A phenylalanine on a strand near the N terminus of the target, a bacterial plasmid stabilization protein, meets two loops of the starting nanobody at once. Beside it lie helices bearing two more phenylalanines and several charged side chains. All structures and binding outcomes here are computed, with no affinity measurements behind them.

Target: MQIYFTENFKKKFNKLPGKIQDKFEKRLDMFIKTPSHPFLKVHPLRGNLIGYRAFSVTGDYRVVYKLIDKNSAKFISIGTHAQVYE

Starting nanobody: QVQLVESGGGSVQAGGSLRLSCAASGNSDFLNAMGWFRQGPGKEREGVASIRTGDGSTYYTDSVKGRFTISQDNAKNTIYLQMNSLKPEDTAMYFCAGRYSKSEGLLDPSFWVYWGRGTQVTVSS

Here is the predicted structure of the unmutated complex.
């Protein structure tokens, strides 16, 4: 799985606590190898975010992404549930 | 994804100098830290030097302070290790590493995610 990061994702990521950034790196490795891994809790989004998906990093933290094709994903945002769904 | 390619290894006499390079490609413009690690014969991999790509802060293990200098060229996504006053105990496979996280552990191999294949440095007495 190839991953592309938007500027919004990079900005939000760089503001996260270092502990959360570390957890993201572990989950990114998991996502690249096994996008459907149960620990990721991948699910489609609704409403204004229809066509996007999310996976869990740790606790309340989520990554919002969109599949570009079968081998590529674009990461749009990262943050708490309230932050990424607003 | 991120790929790291080291170059500049070789053999030198004690007291000599070498300059290592590591070129990053892929999503490398997002790496928040890069560094150099080494593994000598029969030894564990250890941190040598690292740099935070954003602010240029550098970190060195005690045994190389004053002799080794890490630097970066962000336009080329490349880091360098200038190694002066080389000693036989510096003989090792040298690895370039990268990470997205800005957390601590900048000389601890267990905190690093992306690794190059390594370049050999051999220092003869």
């Amino acid at each position: 799985m190839q991953i592309y990061f938007t500027e919004n994702f990079k900005k939000k990521f760089n503001k996260l606590p270092g502990k959360i950034q570390d957890k993201f790196e572990k989950r990114l490795d998991m996502f690249i190898k096994t996008p459907s891994h149960p620990f990721l809790k991948v699910h489609p989004l609704r409403g204004n975010l229809i066509g996007y998906r999310a996976f869990s990093v740790t606790g309340d933290y989520r990554v919002v992404y969109k599949l570009i094709d079968k081998n590529s994903a674009k990461f749009i945002s990262i943050g708490t549930h309230a932050q990424v769904y607003e | 994804q991120v790929q790291l390619v080291e170059s500049g290894g070789g053999s030198v006499q004690a007291g000599g100098s070498l300059r290592l390079s590591c070129a990053a490609s892929g999503n490398s413009d997002f790496l928040n830290a890069m560094g150099w690690f080494r593994q000598g014969p029969g030894k564990e991999r250890e941190g040598v030097a690292s740099i935070r790509t954003g602010d240029g802060s550098t970190y060195y293990t005690d045994s190389v302070k004053g002799r080794f200098t890490i630097s970066q060229d962000n336009a080329k996504n490349t880091i360098y290790l200038q190694m002066n006053s080389l000693k036989p105990e510096d003989t090792a496979m040298y690895f370039c590493a990268g990470r997205y996280s800005k957390s601590e552990g900048l000389l601890d191999p267990s905190f690093w995610v992306y690794w190059g294949r390594g370049t050999q440095v051999t220092v003869s007495s």

Residues are numbered sequentially along each chain, without an antibody numbering scheme. Each trial mutates the working design, the best binder so far, and is compared with it.

## Trial 1: K102S

Lys102 in CDR3 hydrogen-bonds to the target's Asn14 backbone and, through its own backbone, to Gln21. If the binder undergoes K102S, its complex is predicted to form less readily. Serine only grazes Gln21, and the binder's Glu104 comes near the target's Asp22. Lost bonds and charge repulsion may both contribute.

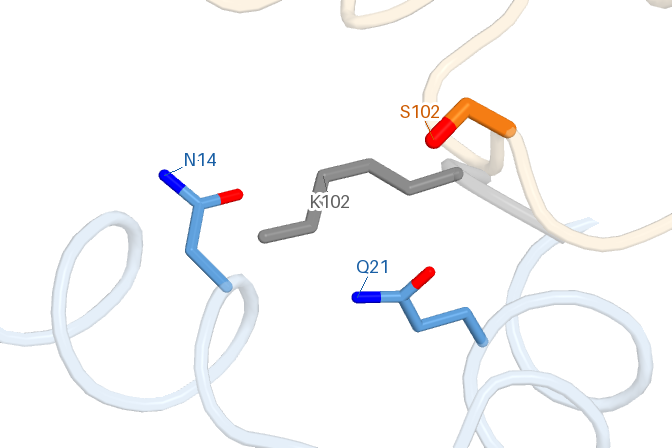
K102S beside target Asn14 and Gln21, with the old side chain gray, the new one orange and target residues blue. Each close-up shows one of several predicted models, with close polar atoms joined by dashes; the text goes by what most predictions agree on, which may be fewer bonds.

## Trial 2: N27M, F30S, V113H

In CDR1, Asn27 bonds to the target's Ile3 backbone and touches Phe5, while Phe30 rests against Phe5, Phe9, Lys10 and Phe13. Val113 in CDR3 touches the target's Glu25. The bottom line is poorer predicted binding. No reliable binding geometry emerges. Removing a ring from a hydrophobic patch is a plausible cause, but the three effects cannot be separated.

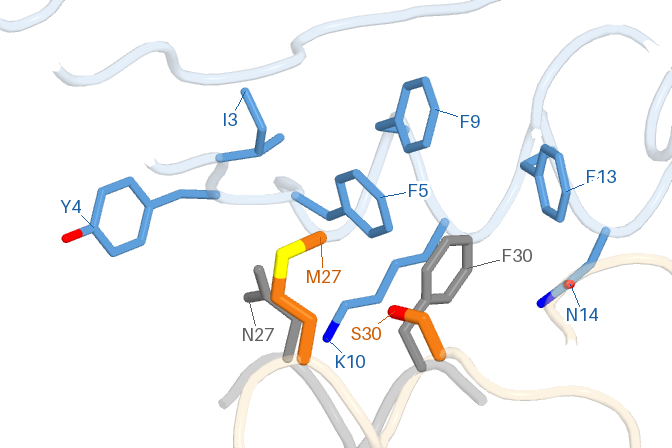
F30S and N27M near target Ile3, Phe5, Phe9, Lys10 and Phe13.

## Trial 3: V113S

Val113 lies against the target's Glu25. The predicted outcome of V113S is a gain of affinity, and it enters the working design. Serine hydrogen-bonds to Glu25, while the binder's Lys102 loses its bond to Asn14. A branched hydrophobic side chain may simply be a poor neighbor for this carboxylate.

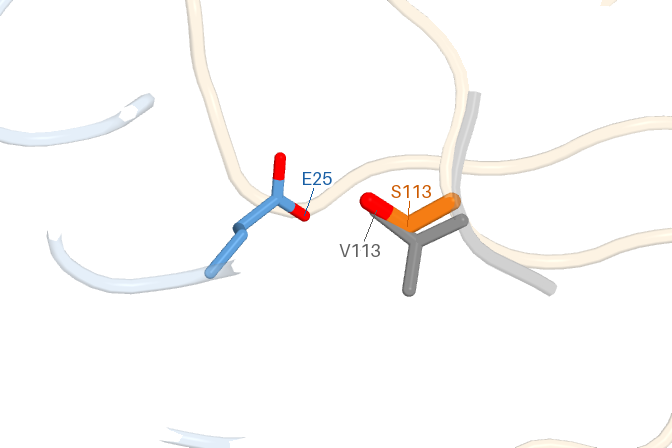
V113S beside target Glu25.

## Trial 4: S28A

Ser28 in CDR1 has no lasting contact with the target. S28A yields a tighter binder in the model and is kept. Alanine makes no lasting contact either, so the contacts do not explain the gain.

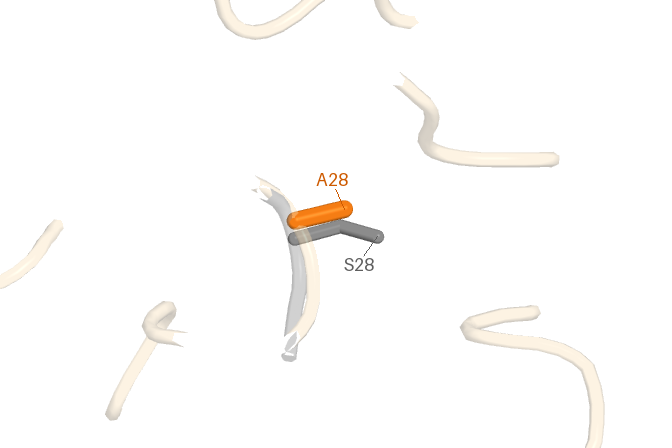
S28A, with no target residue close enough to draw.

## Trial 5: F30V

Phe30 nestles among the target's Phe5, Phe9, Lys10 and Phe13. With F30V, the complex is expected to form less readily. Valine retains three partners but misses Phe9, and new hydrogen bonds from binder residues 29, 101 and 102 do not compensate. It is probably too short to fill the patch.

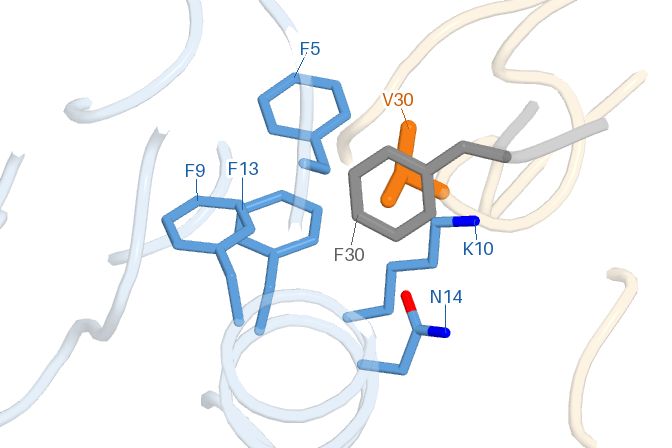
F30V among target Phe5, Phe9, Lys10, Phe13 and Asn14.

## Trial 6: F30Y

F30Y adds a hydroxyl to the ring touching those same four target residues. The bottom line is much poorer predicted binding. Tyrosine bonds to the Phe5 backbone and touches Phe5 and Lys10, but loses Phe9 and Phe13. Accommodating the polar hydroxyl probably pulls the ring away from its hydrophobic partners.

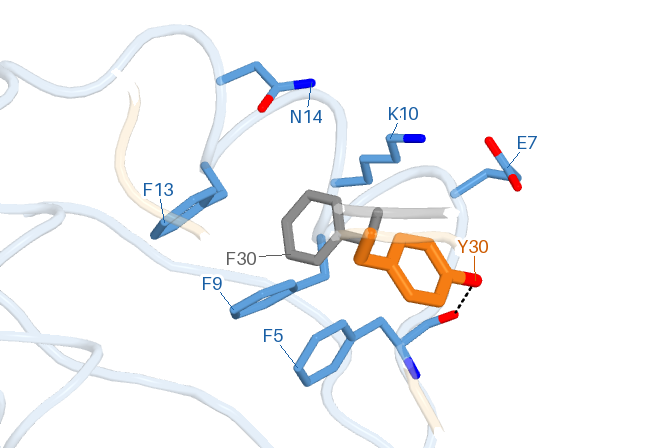
F30Y near target Phe5, Phe9, Lys10 and Phe13.

## Trial 7: F30M, F111K

Phe30 occupies the target's aromatic patch, while Phe111 in CDR3 only brushes the target's Asp22 and Glu25. The predicted outcome is a gain of affinity, and both mutations are kept. Methionine preserves all four contacts, Lys111 has no stable partner, and the binder's Asp29 approaches the target's like-charged Glu7. Flexible methionine may fit the patch well, or lysine may complement the nearby acids; neither is tested alone.

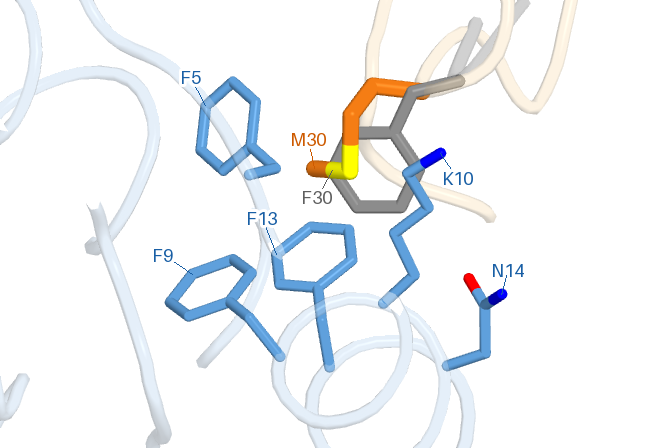
F30M among target Phe5, Phe9, Lys10, Phe13 and Asn14.

## Trial 8: Y100I, S113N

Tyr100 in CDR3 lies against the target's Phe13, Glu25 and Leu28, with its backbone bonded to Glu25. Ser113 also bonds to Glu25. Together, these mutations yield a looser binder in the model. Ile100 misses Leu28, Asn113 touches Glu25 without bonding, and the binder's Asn32 and Lys102 lose their bonds to Asn14. Shorter reach at position 100 may matter, though either mutation could be responsible.

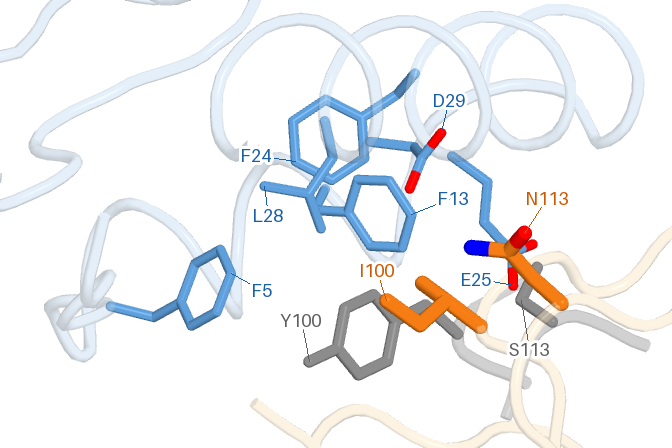
Y100I and S113N near target Phe13, Glu25 and Leu28.

## Trial 9: S101N, Y114L

Ser101 in CDR3 sits against the target's Gln21 and Asp22, bonding to Asp22 and, through its backbone, to Glu25. Tyr114 skims the target's Glu25 and Leu28. With both mutations, the complex is predicted to form far less readily. Asn101 trades the Asp22 bond for another to Glu25, and Leu114 loses touch. The binder also loses Arg99's salt bridge to Asp22, Asn32's bond to Asn14 and Ser103's contact with Gly18. Asparagine may crowd the loop, but Y114L could share the blame.

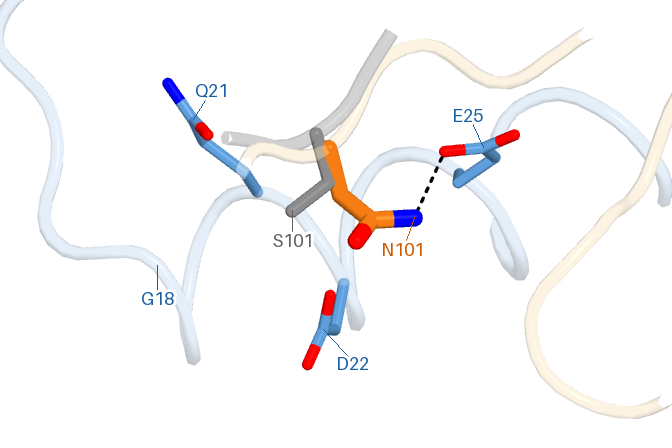
S101N beside target Gly18, Gln21, Asp22 and Glu25.

## Trial 10: R52Y

Arg52 in CDR2 makes no persistent target contact. The bottom line is that predicted binding is essentially unaffected, so the working design stands. Tyrosine makes none either, suggesting that this position lies outside the interface.

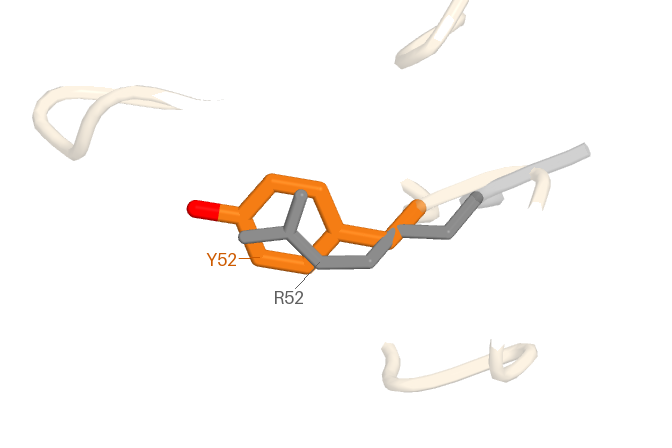
R52Y, with no target residue within drawing range.

## Trial 11: D29K

The binder's Asp29, in CDR1, forms a salt bridge with the target's Lys10 but also lies near Glu7. The predicted outcome is no appreciable change in affinity, and D29K is not adopted. Lysine only grazes Lys10. Losing an attraction and a repulsion together may roughly cancel.

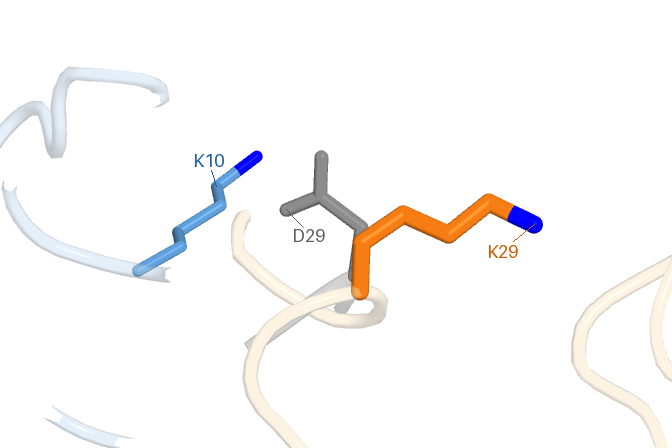
D29K beside target Lys10.

## Trial 12: D29Y, M30Y, S101V

The binder's Asp29 pairs with the target's Lys10, Met30 fills the aromatic patch, and Ser101 bonds to Asp22 and Glu25. These mutations yield a far looser binder in the model. No dependable arrangement of the complex is found. Tyrosine at position 30 has already fared badly, and valine lacks a hydroxyl for Asp22, so several causes are plausible.

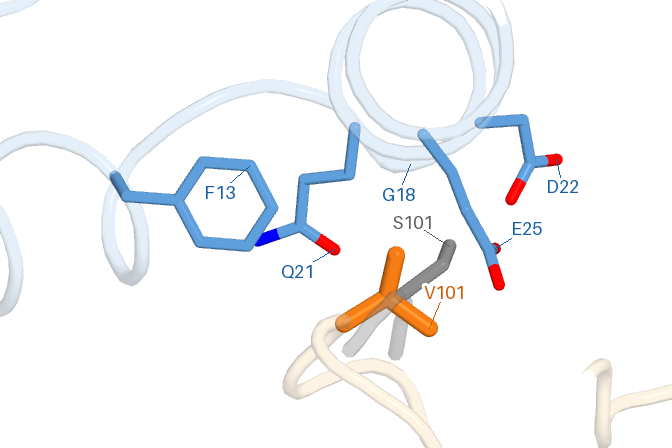
S101V near target Gly18, Gln21, Asp22 and Glu25.

## Trial 13: S113R

Ser113 hydrogen-bonds to the target's Glu25. After S113R, the complex is expected to form about as readily, and serine stays. Arginine lies along Glu25 and forms a salt bridge with the target's Asp29, while the binder's Gln1 loses contact with the target's Ile32. The new bridge may merely offset what is lost.

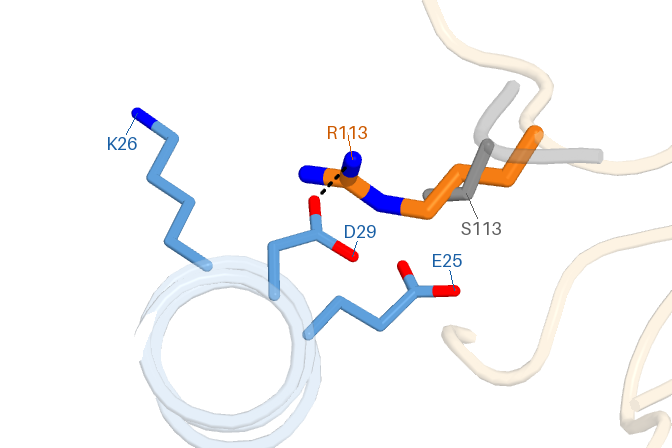
S113R near target Glu25, Lys26 and Asp29.

## Trial 14: N32S, S101K, K102S

Asn32 in CDR1 bonds to the target's Asn14, Ser101 to Asp22 and Glu25, and Lys102 to Asn14 and Gln21. The bottom line is much poorer predicted binding. The model cannot place the binder reliably. Lysine may be too large for position 101 despite the nearby acids, although all three mutations alter hydrogen-bonding residues.

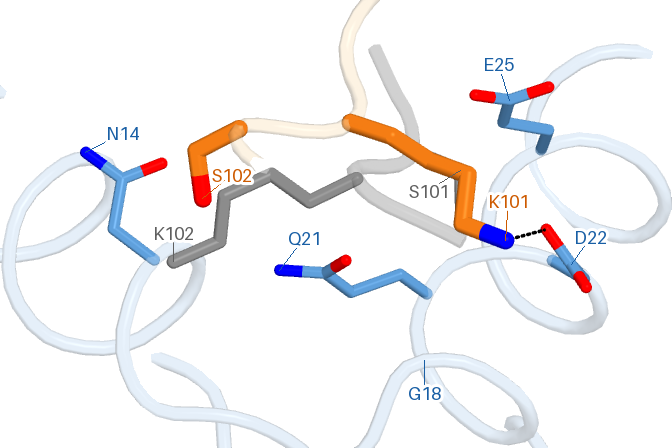
S101K and K102S near target Asn14, Gly18, Gln21, Asp22 and Glu25.

## Trial 15: S113A

S113A removes the hydroxyl from the serine bonded to the target's Glu25. The predicted outcome is about the same affinity, and the working design is unchanged. Alanine scarcely reaches Glu25. The hydrogen bond thus appears dispensable, and the earlier gain may owe more to removing valine.

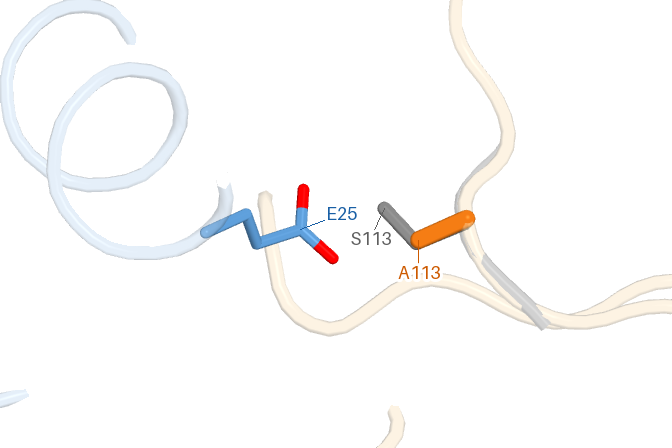
S113A beside target Glu25.

## Trial 16: Y100H

Tyr100 spans the target's Phe13, Glu25 and Leu28. Y100H yields a looser binder in the model. Histidine retains Phe13 and Glu25, including the backbone bond, and the binder's Lys102 gains contact with Gly18. Like isoleucine, however, histidine misses Leu28, suggesting that this position needs the larger ring's reach.

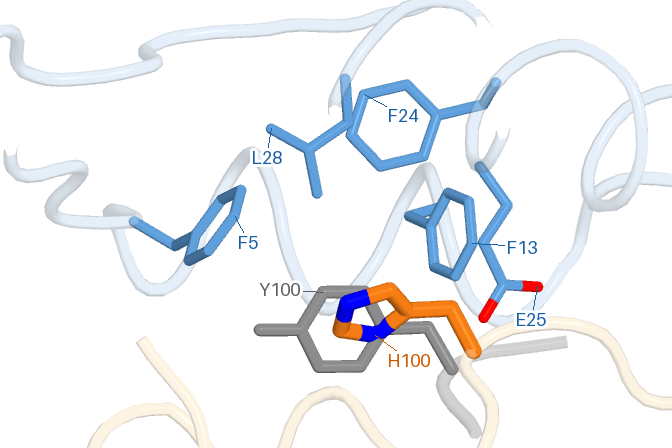
Y100H near target Phe5, Phe13, Glu25 and Leu28.

## Trial 17: K102S, E104D, W112F

Lys102 bonds to the target's Asn14 and Gln21, while Glu104 and Trp112, also in CDR3, have no lasting target contacts. With these mutations, the complex is predicted to form more readily, and all three are kept. Ser102 bonds to Gln21 through both backbone and side chain; Asp104 and Phe112 find no stable partners. K102S alone fared worse in the starting nanobody, so context evidently matters. The shorter Asp104 might avoid repulsion from the target's Asp22, but no single mutation can be credited.

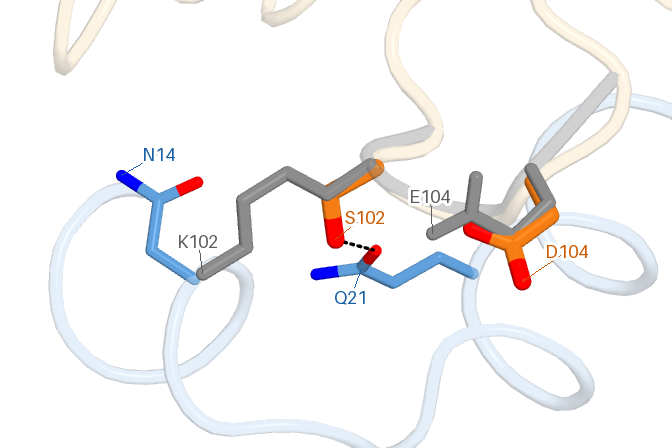
K102S and E104D with target Asn14 and Gln21.

## The resulting design

The best design carries S28A, F30M, K102S, E104D, F111K, W112F and V113S. It is predicted to bind far better than the starting nanobody, with a confidently modelled interface.

Final nanobody: QVQLVESGGGSVQAGGSLRLSCAASGNADMLNAMGWFRQGPGKEREGVASIRTGDGSTYYTDSVKGRFTISQDNAKNTIYLQMNSLKPEDTAMYFCAGRYSSSDGLLDPSKFSYWGRGTQVTVSS

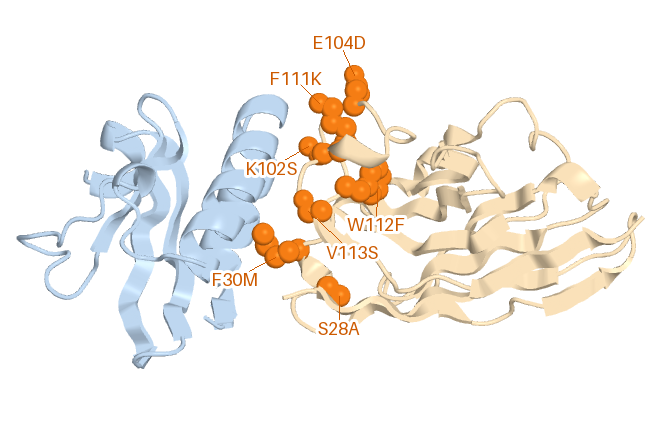
The final complex, with the target pale blue, the binder pale orange and side chains that differ from the start as orange spheres.

## What this target wants

The predictions favor two hydrophobic anchors. Binder position 30 needs a long nonpolar side chain, methionine or phenylalanine, that reaches the target's Phe5, Phe9 and Phe13. Position 100 is best left as tyrosine, extending from Phe13 to Leu28.

Beside these anchors, the modelled interface uses serines at 101 to 103 to bond with the target's Gly18, Gln21, Asp22 and Glu25, although Ser102 helps only in combination, if it helps at all. The binder's Asn27 and Asn32 add bonds to Ile3 and Asn14. Position 113 accepts serine, alanine or arginine, and neither adding a salt bridge there nor removing one at position 29 appreciably changes predicted affinity.

The predictions argue against valine or tyrosine at 30, smaller residues at 100 and valine at 113. They also counsel against enlarging Ser101, since every such variant fares far worse, though always alongside other mutations.